# Side-chain changes in a minibinder against ribosomal protein L18e

A surface that mixes hydrophobic side chains with lysines and arginines poses a chemical problem: a binder must displace water from nonpolar groups while leaving nearby charges solvated or paired. The target here, 50S ribosomal protein L18e from the DPANN group, presented such a surface to a helical, 67-residue minibinder. All structures and binding outcomes below were computed, and none was measured.

Target sequence: MRRTGPTKKSTRLLIRALKKASIERKQRVWKTIAQLLEKPRRQRAYVNLQKIRRLNKRFKGKTLVVPGKVLGTGILEEKVSVSALEWSESAYKKITANQGNLASIKSVLEQKEKPAHIMIIK

Starting binder: MSEEKLLKVLSHFGDANYYFYLIYNYKGEDGYLTDEQVVEVVAFALSQTDPEDYTDDEIREIIKKLQ

Here is the predicted structure of the unmutated complex.
């Protein structure tokens, strides 16, 4: 999990949990994430640290959710809060070296953060 | 701005359904978003395809042109 994304079964369970949360909490953000995760793996998002840095500078205080994989390409010199399905070891090392957080989408689902503080990056 | 009008503006940046979750979360009980919320949503839409840094005022001008 920490260095690779979840298995195919765990992805299906996450999608189901997101759809359920969307209905129960009346929050569309979870349905949007679920729909993006339903894509075949090759069609999911691949987002590098260069894009994450750019978006974090514009949208301070947001949790950036990648419905796919976070790649380690790019320079990161600031604290970011990122959640994803998968990430490279390089991305994890760079984010944590800058006192940031990189965690699973399941962890965002379990938090009580306002939905408006979540930005879906693809 | 109303949800419907903002969705029409966002259709110029591709699939507006991708951005709808922000509109849904931001709009008040009357179905309207504040000017600041509209700027944030459009800035986000622009940032997905255009790496240029736009000021809030530049984004407001873009919104005017797309209405």
């Amino acid at each position: 999990m920490r260095r690779t994304g979840p298995t195919k079964k765990s992805t299906r369970l996450l999608i189901r949990a997101l759809k359920k949360a969307s209905i129960e909490r009346k929050q569309r953000v979870w349905k949007t994430i679920a729909q993006l995760l339903e894509k075949p793996r090759r069609q999911r998002a691949y987002v590098n640290l260069q894009k994450i840095r750019r978006l974090n500078k514009r949208f301070k205080g947001k949790t950036l959710v990648v419905p796919g994989k976070v790649l380690g390409t790019g320079i990161l010199e600031e604290k970011v809060s990122v959640s994803a399905l998968e990430w490279s070891e390089s991305a994890y090392k760079k984010i944590t070296a800058n006192q940031g957080n990189l965690a699973s989408i399941k962890s965002v689902l379990e938090q009580k953060e306002k939905p408006a503080h979540i930005m879906i990056i693809k | 701005m109303s949800e419907e009008k903002l969705l029409k503006v966002l259709s110029h940046f591709g699939d507006a359904n991708y951005y709808f979750y922000l509109i849904y979360n931001y709009k008040g009980e009357d179905g309207y978003l504040t000017d600041e919320q509209v700027v944030e949503v459009v800035a986000f839409a622009l940032s997905q395809t255009d790496p240029e840094d736009y000021t809030d005022d530049e984004i407001r001008e873009i919104i005017k042109k797309l209405q």

Each round changed the incumbent, the best design up to that point, and only predicted gains were carried forward. Target residues are labelled as such; all others belong to the binder.

## Round 1: proline in place of Ala43

Ala43, in the third helix, rested against target Phe59. Proline was predicted to impair binding severely, and no reliable complex emerged. Lacking a backbone amide hydrogen, it probably disrupted the helix.

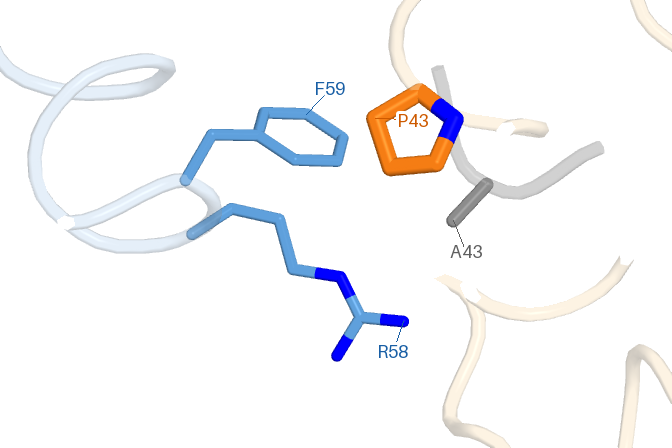
Proline in place of Ala43, overlaid on the earlier pose near target Arg58 and Phe59, with the old side chain gray, the new one orange and target residues blue. Only one of the repeated predictions is pictured each time, with dashes for its possible hydrogen bonds; a bond that most other predictions lack is treated as absent in the text.

## Round 2: aspartate in place of Tyr26

Tyr26, in the second helix, contacted target Ala116. The aspartate variant was predicted to bind worse. Its placement was uncertain, but a short, charged group may have been a poor substitute for the ring's packing surface.

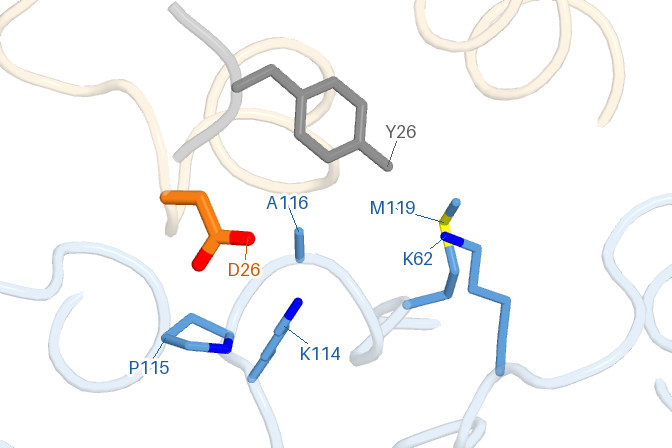
Aspartate in place of Tyr26, overlaid on the earlier pose near target Lys62, Pro115 and Ala116.

## Round 3: glutamate in place of Pro51

Pro51 sat in a loop and only grazed target Arg54. Glutamate brought a large predicted loss, with no dependable binding geometry. So slight a contact did not explain this; proline may have held the loop in shape.

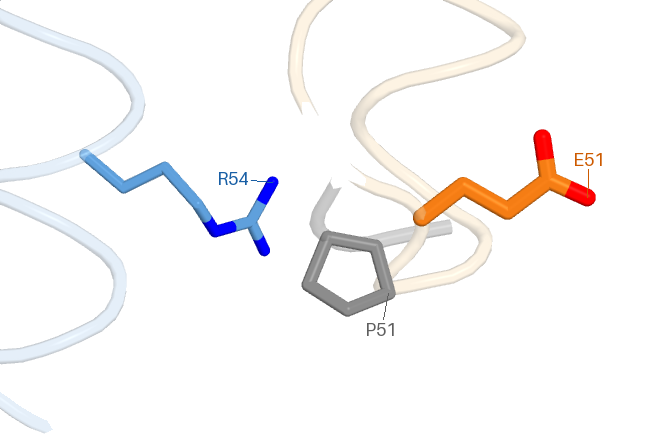
Glutamate in place of Pro51, overlaid on the earlier pose near target Arg54.

## Round 4: isoleucine, valine and leucine in place of Tyr18, Tyr21 and Tyr26

On the second helix, Tyr18 lay against target Leu36, Ile120 and Lys122, and Tyr21 against target Arg28, Val29, Thr32 and Ile120. Both hydrogen-bonded to the backbone of target Ile120, while Tyr26 touched target Ala116.

Together the changes were predicted to weaken binding greatly, and the binder could not be placed reliably. Smaller aliphatic groups may have underfilled the site, though no single change could be blamed.

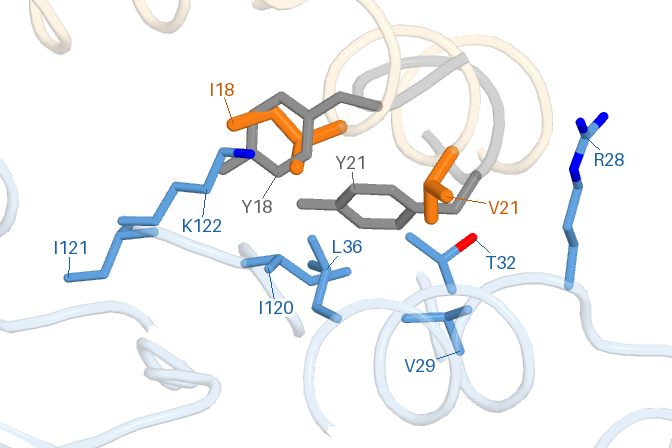
Isoleucine and valine in place of Tyr18 and Tyr21, near target Val29, Thr32, Leu36 and Ile120.

## Round 5: aspartate in place of Tyr24

Tyr24, also on the second helix, leaned on target Arg28. Aspartate was predicted to improve binding and entered the incumbent. It formed a salt bridge with that arginine, suggesting that a complementary charge suited this spot better than a ring.

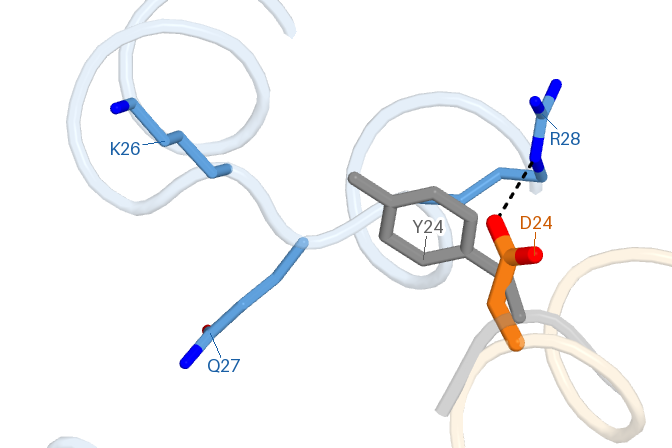
Aspartate in place of Tyr24, beside target Lys26, Gln27 and Arg28.

## Round 6: alanine in place of Phe44

From the third helix, Phe44 reached target Phe59, Met119 and Ile121. Alanine was predicted to be harmless but was not kept. It retained contact with target Met119, which Leu22 now also touched, and Asp53 met target Arg54. These additions may have offset the missing ring.

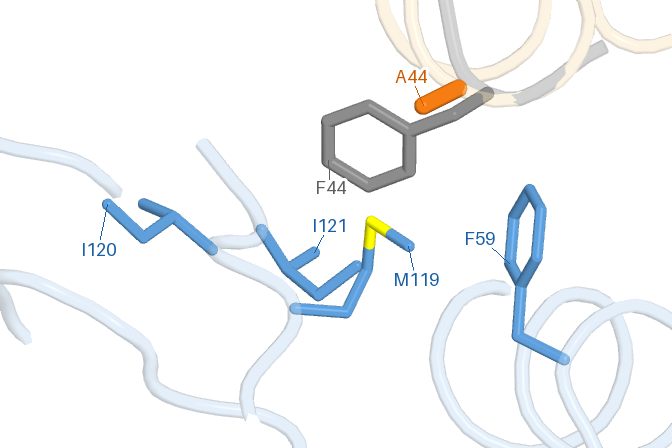
Alanine in place of Phe44, near target Phe59, Met119 and Ile121.

## Round 7: aspartate in place of Asn25

Asn25, late in the second helix, touched target Pro115 and Ala116 and hydrogen-bonded to the proline's backbone. The change was a predicted loss. Aspartate kept those neighbours, added target Lys114 and bonded to the backbone of target Ala116 instead. Its inability to donate a hydrogen bond to the proline's carbonyl may have been the cost.

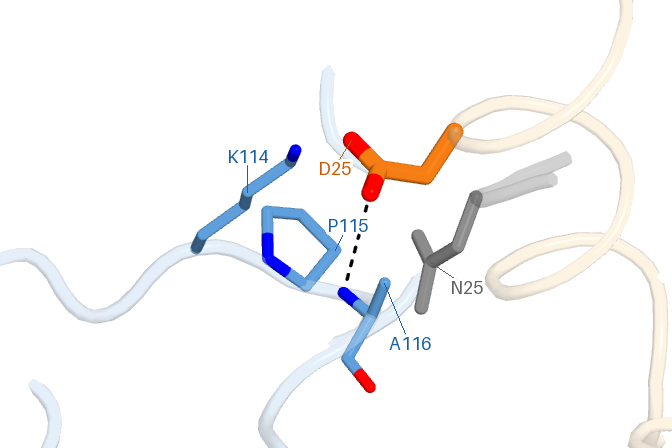
Aspartate in place of Asn25, near target Lys114, Pro115 and Ala116.

## Round 8: isoleucine in place of Tyr21

Tyr21 spanned the target helix bearing Val29 and Thr32 and the target strand bearing Ile120. With isoleucine, the design was predicted to bind far worse and had no well-defined placement. A short, branched side chain probably could not bridge that gap.

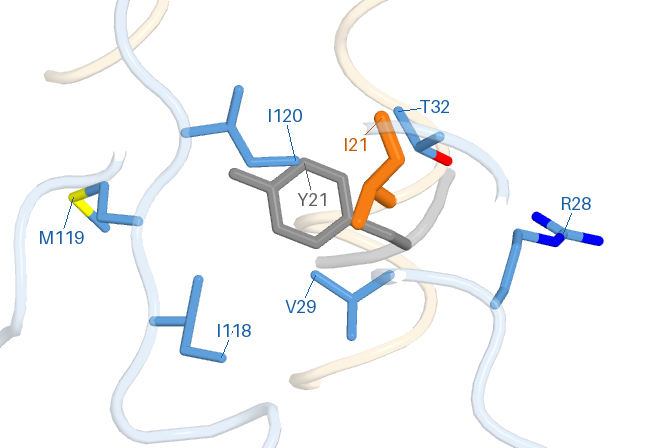
Isoleucine in place of Tyr21, among target Val29, Thr32 and Ile120.

## Round 9: lysine in place of Glu40

Glu40, in the third helix, formed a salt bridge with target Lys62 and lay against target Phe59 and Met119. Reversing its charge was predicted to be harmful. Lysine merely brushed target Phe59, which also lost contact with Ala43. Repulsion from the basic surface was a plausible cause.

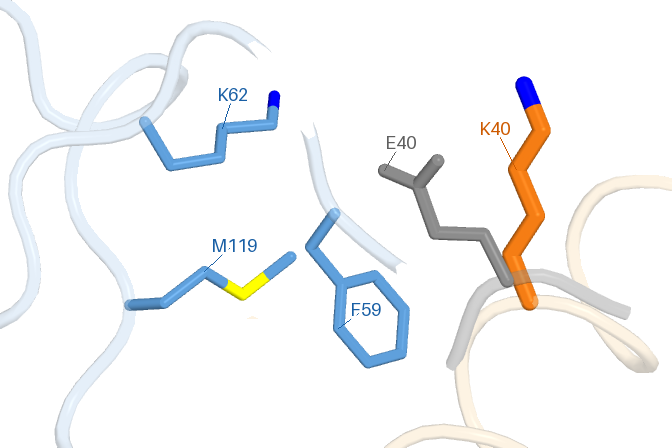
Lysine in place of Glu40, near target Phe59, Lys62 and Met119.

## Round 10: aspartate in place of Glu40

This change shortened the acid paired with target Lys62. Predicted binding was about the same, and glutamate stayed. Aspartate gave up the same contacts as lysine had, which pointed to positive charge as the likelier problem in round 9.

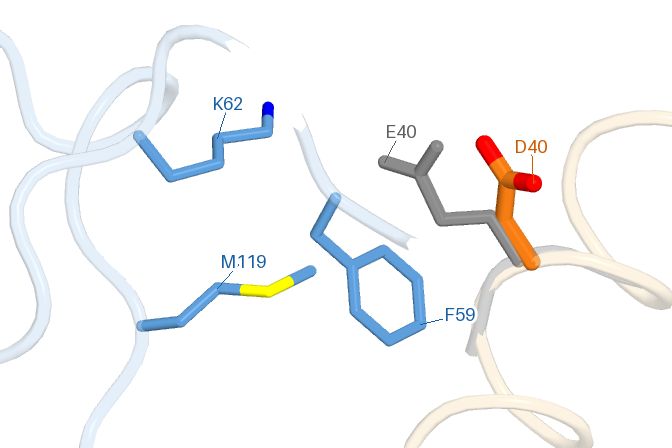
Aspartate in place of Glu40, near target Phe59, Lys62 and Met119.

## Round 11: tryptophan in place of Tyr18

Tyr18 contacted target Leu36, Ile120 and Lys122. Tryptophan was predicted to impair binding sharply. It kept the latter two neighbours but lost target Leu36 and the hydrogen bond to the backbone of target Ile120. The larger ring system probably fitted poorly.

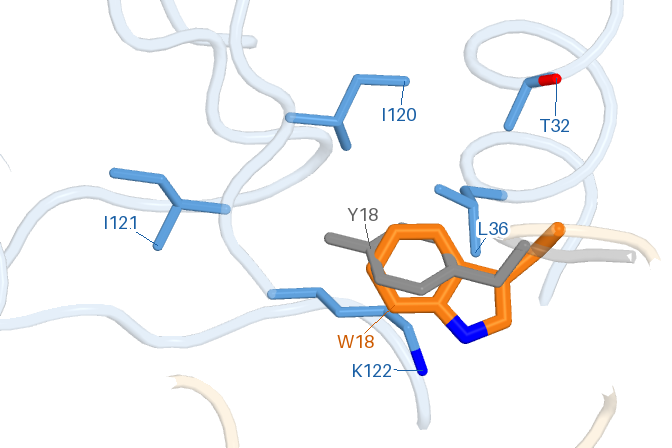
Tryptophan in place of Tyr18, near target Leu36, Ile120 and Lys122.

## Round 12: serine in place of Asp50

The loop residue Asp50 made only glancing contact with target Arg54. Serine was predicted to strengthen binding and was carried forward. It remained just as peripheral, while Tyr21 gained contact with target Met119 and Asp24 lost its salt bridge. The contacts offered no clear explanation.

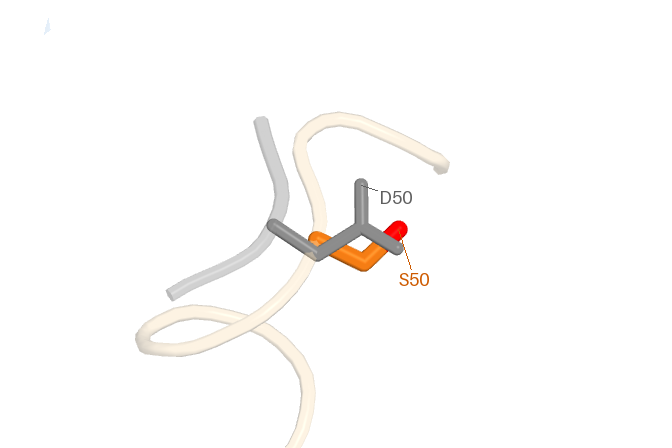
Serine in place of Asp50, with no target residue near enough to draw.

## Round 13: asparagine in place of Gln48

Gln48, in the third helix, lightly touched target Lys51, Leu55 and Lys122. Asparagine was predicted to weaken binding. A backbone hydrogen bond to target Lys51 appeared and the Asp24 salt bridge returned, but Tyr21 left target Met119 and Tyr26 lost a hydrogen bond to target Lys62. These mixed shifts left the cause unclear.

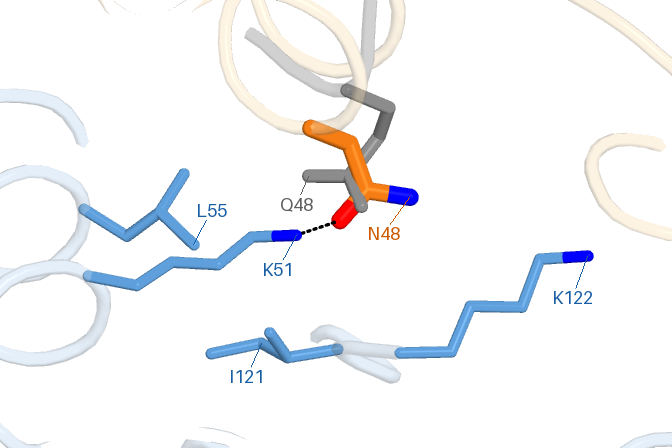
Asparagine in place of Gln48, near target Lys51, Leu55, Ile121 and Lys122.

## Round 14: isoleucine in place of Ser47

Ser47, in the third helix, made a backbone hydrogen bond to target Arg54. Isoleucine gave a predicted gain and joined the incumbent. It nestled against target Arg54, Leu55 and Arg58, and Phe44 also reached that leucine. Covering the leucine and the arginines' aliphatic stems probably helped. Meanwhile, Asp24 regained its salt bridge, and Glu40 switched from target Lys62 to target Arg58.

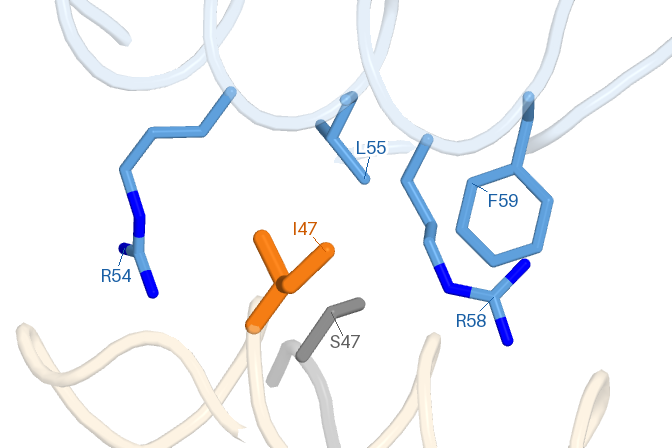
Isoleucine in place of Ser47, beside target Arg54, Leu55, Arg58 and Phe59.

## Round 15: arginines in place of Tyr18 and Tyr21, glycine in place of Gln48

The tyrosines lay against target Ile120 and its surroundings. Gln48 now touched target Ile121 and made a backbone hydrogen bond to target Lys51. The combination was predicted to be very harmful and yielded no trustworthy complex. Added positive charge or a helix loosened by glycine could each have contributed.

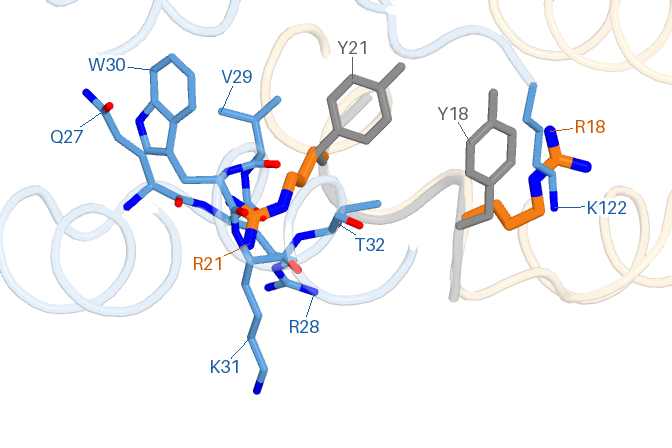
Arginines in place of Tyr18 and Tyr21, overlaid on the earlier pose near target Arg28, Val29, Thr32 and Lys122.

## Round 16: serine in place of Tyr21

Tyr21 contacted target Arg28, Val29, Thr32, Met119 and Ile120. A large predicted loss followed its replacement. Serine packed only against target Val29 and hydrogen-bonded to the backbone of target Ile118, while Tyr18 lost its bond to target Ile120. New polar contacts apparently could not replace the ring's broad coverage.

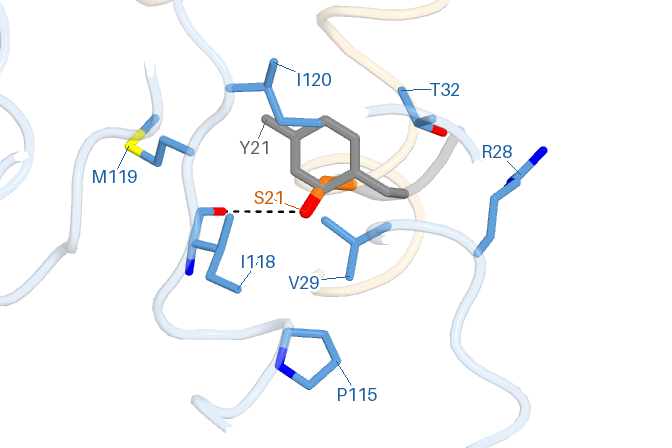
Serine in place of Tyr21, near target Val29, Ile118 and Ile120.

## Round 17: serine in place of Glu40

Glu40 was now paired with target Arg58. Serine was predicted to leave binding essentially unchanged and was not adopted. It only skimmed target Arg58 and Phe59, again suggesting that a salt bridge from this position was dispensable.

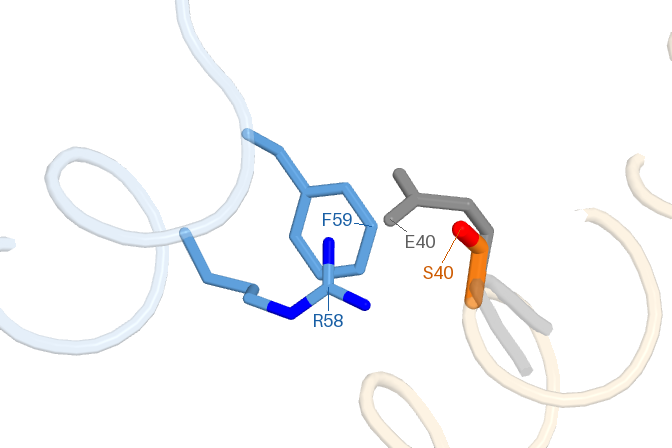
Serine in place of Glu40, near target Arg58 and Phe59.

## Round 18: phenylalanine, tryptophan and leucine in place of Tyr18, Tyr21 and Gln48

Both tyrosines packed around target Ile120 and hydrogen-bonded to its backbone, while Gln48 contacted target Lys51 and Ile121. The variant was predicted to bind better and became the incumbent.

Phe18 touched target Thr32, Leu36, Ile120 and Lys122, Trp21 covered target Val29, Thr32, Met119 and Ile120, and Leu48 preserved glutamine's contacts. Hydrophobic packing may have outweighed both the loss of the tyrosines' hydrogen bonds and a new approach of Lys27 to the like-charged target Arg28. No change was tested alone, so none could take the credit.

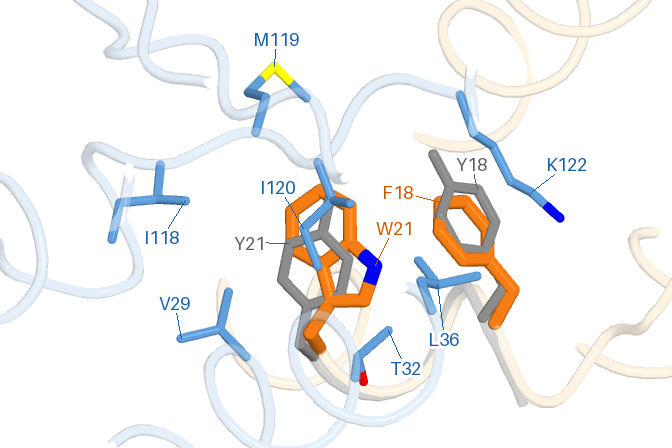
Phenylalanine and tryptophan in place of Tyr18 and Tyr21, among target Val29, Thr32, Leu36, Met119 and Ile120.

## The changes carried forward

The best design came from round 18 and carried Phe18, Trp21, Asp24, Ile47, Leu48 and Ser50. It was predicted to bind far better than the start, with a confidently modelled interface.

Final binder: MSEEKLLKVLSHFGDANFYFWLIDNYKGEDGYLTDEQVVEVVAFALILTSPEDYTDDEIREIIKKLQ

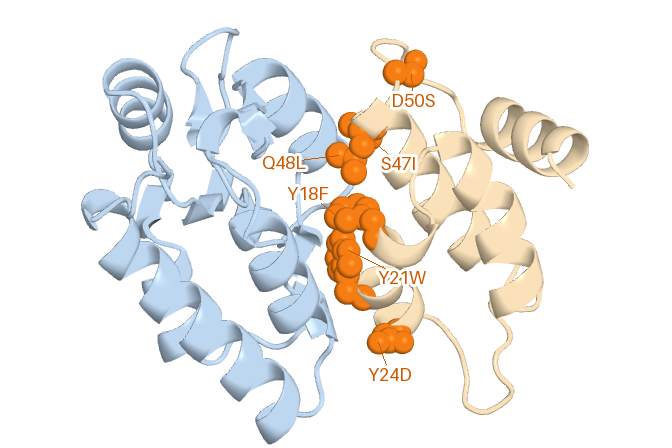
The final complex, with the target pale blue, the binder pale orange and side chains that differ from the start as orange spheres.

The predictions favored aromatic rings at binder positions 18 and 21, gathered around target Ile120. Position 18 accepted tyrosine or, in combination, phenylalanine, but fared badly with tryptophan. Position 21 took tyrosine or, in that same combination, tryptophan, and fared badly with isoleucine or serine. Around this core, the predictions favored isoleucine at 47 against target Leu55, aspartate at 24 near target Arg28, asparagine at 25, glutamine or leucine at 48, and serine at 50.

The ring at 44 and the salt bridge from 40 appeared dispensable. The other changes to avoid, on these predictions, were lysine at 40, aspartate at 25 or 26, asparagine at 48, proline at helical position 43, and glutamate in place of the loop's Pro51.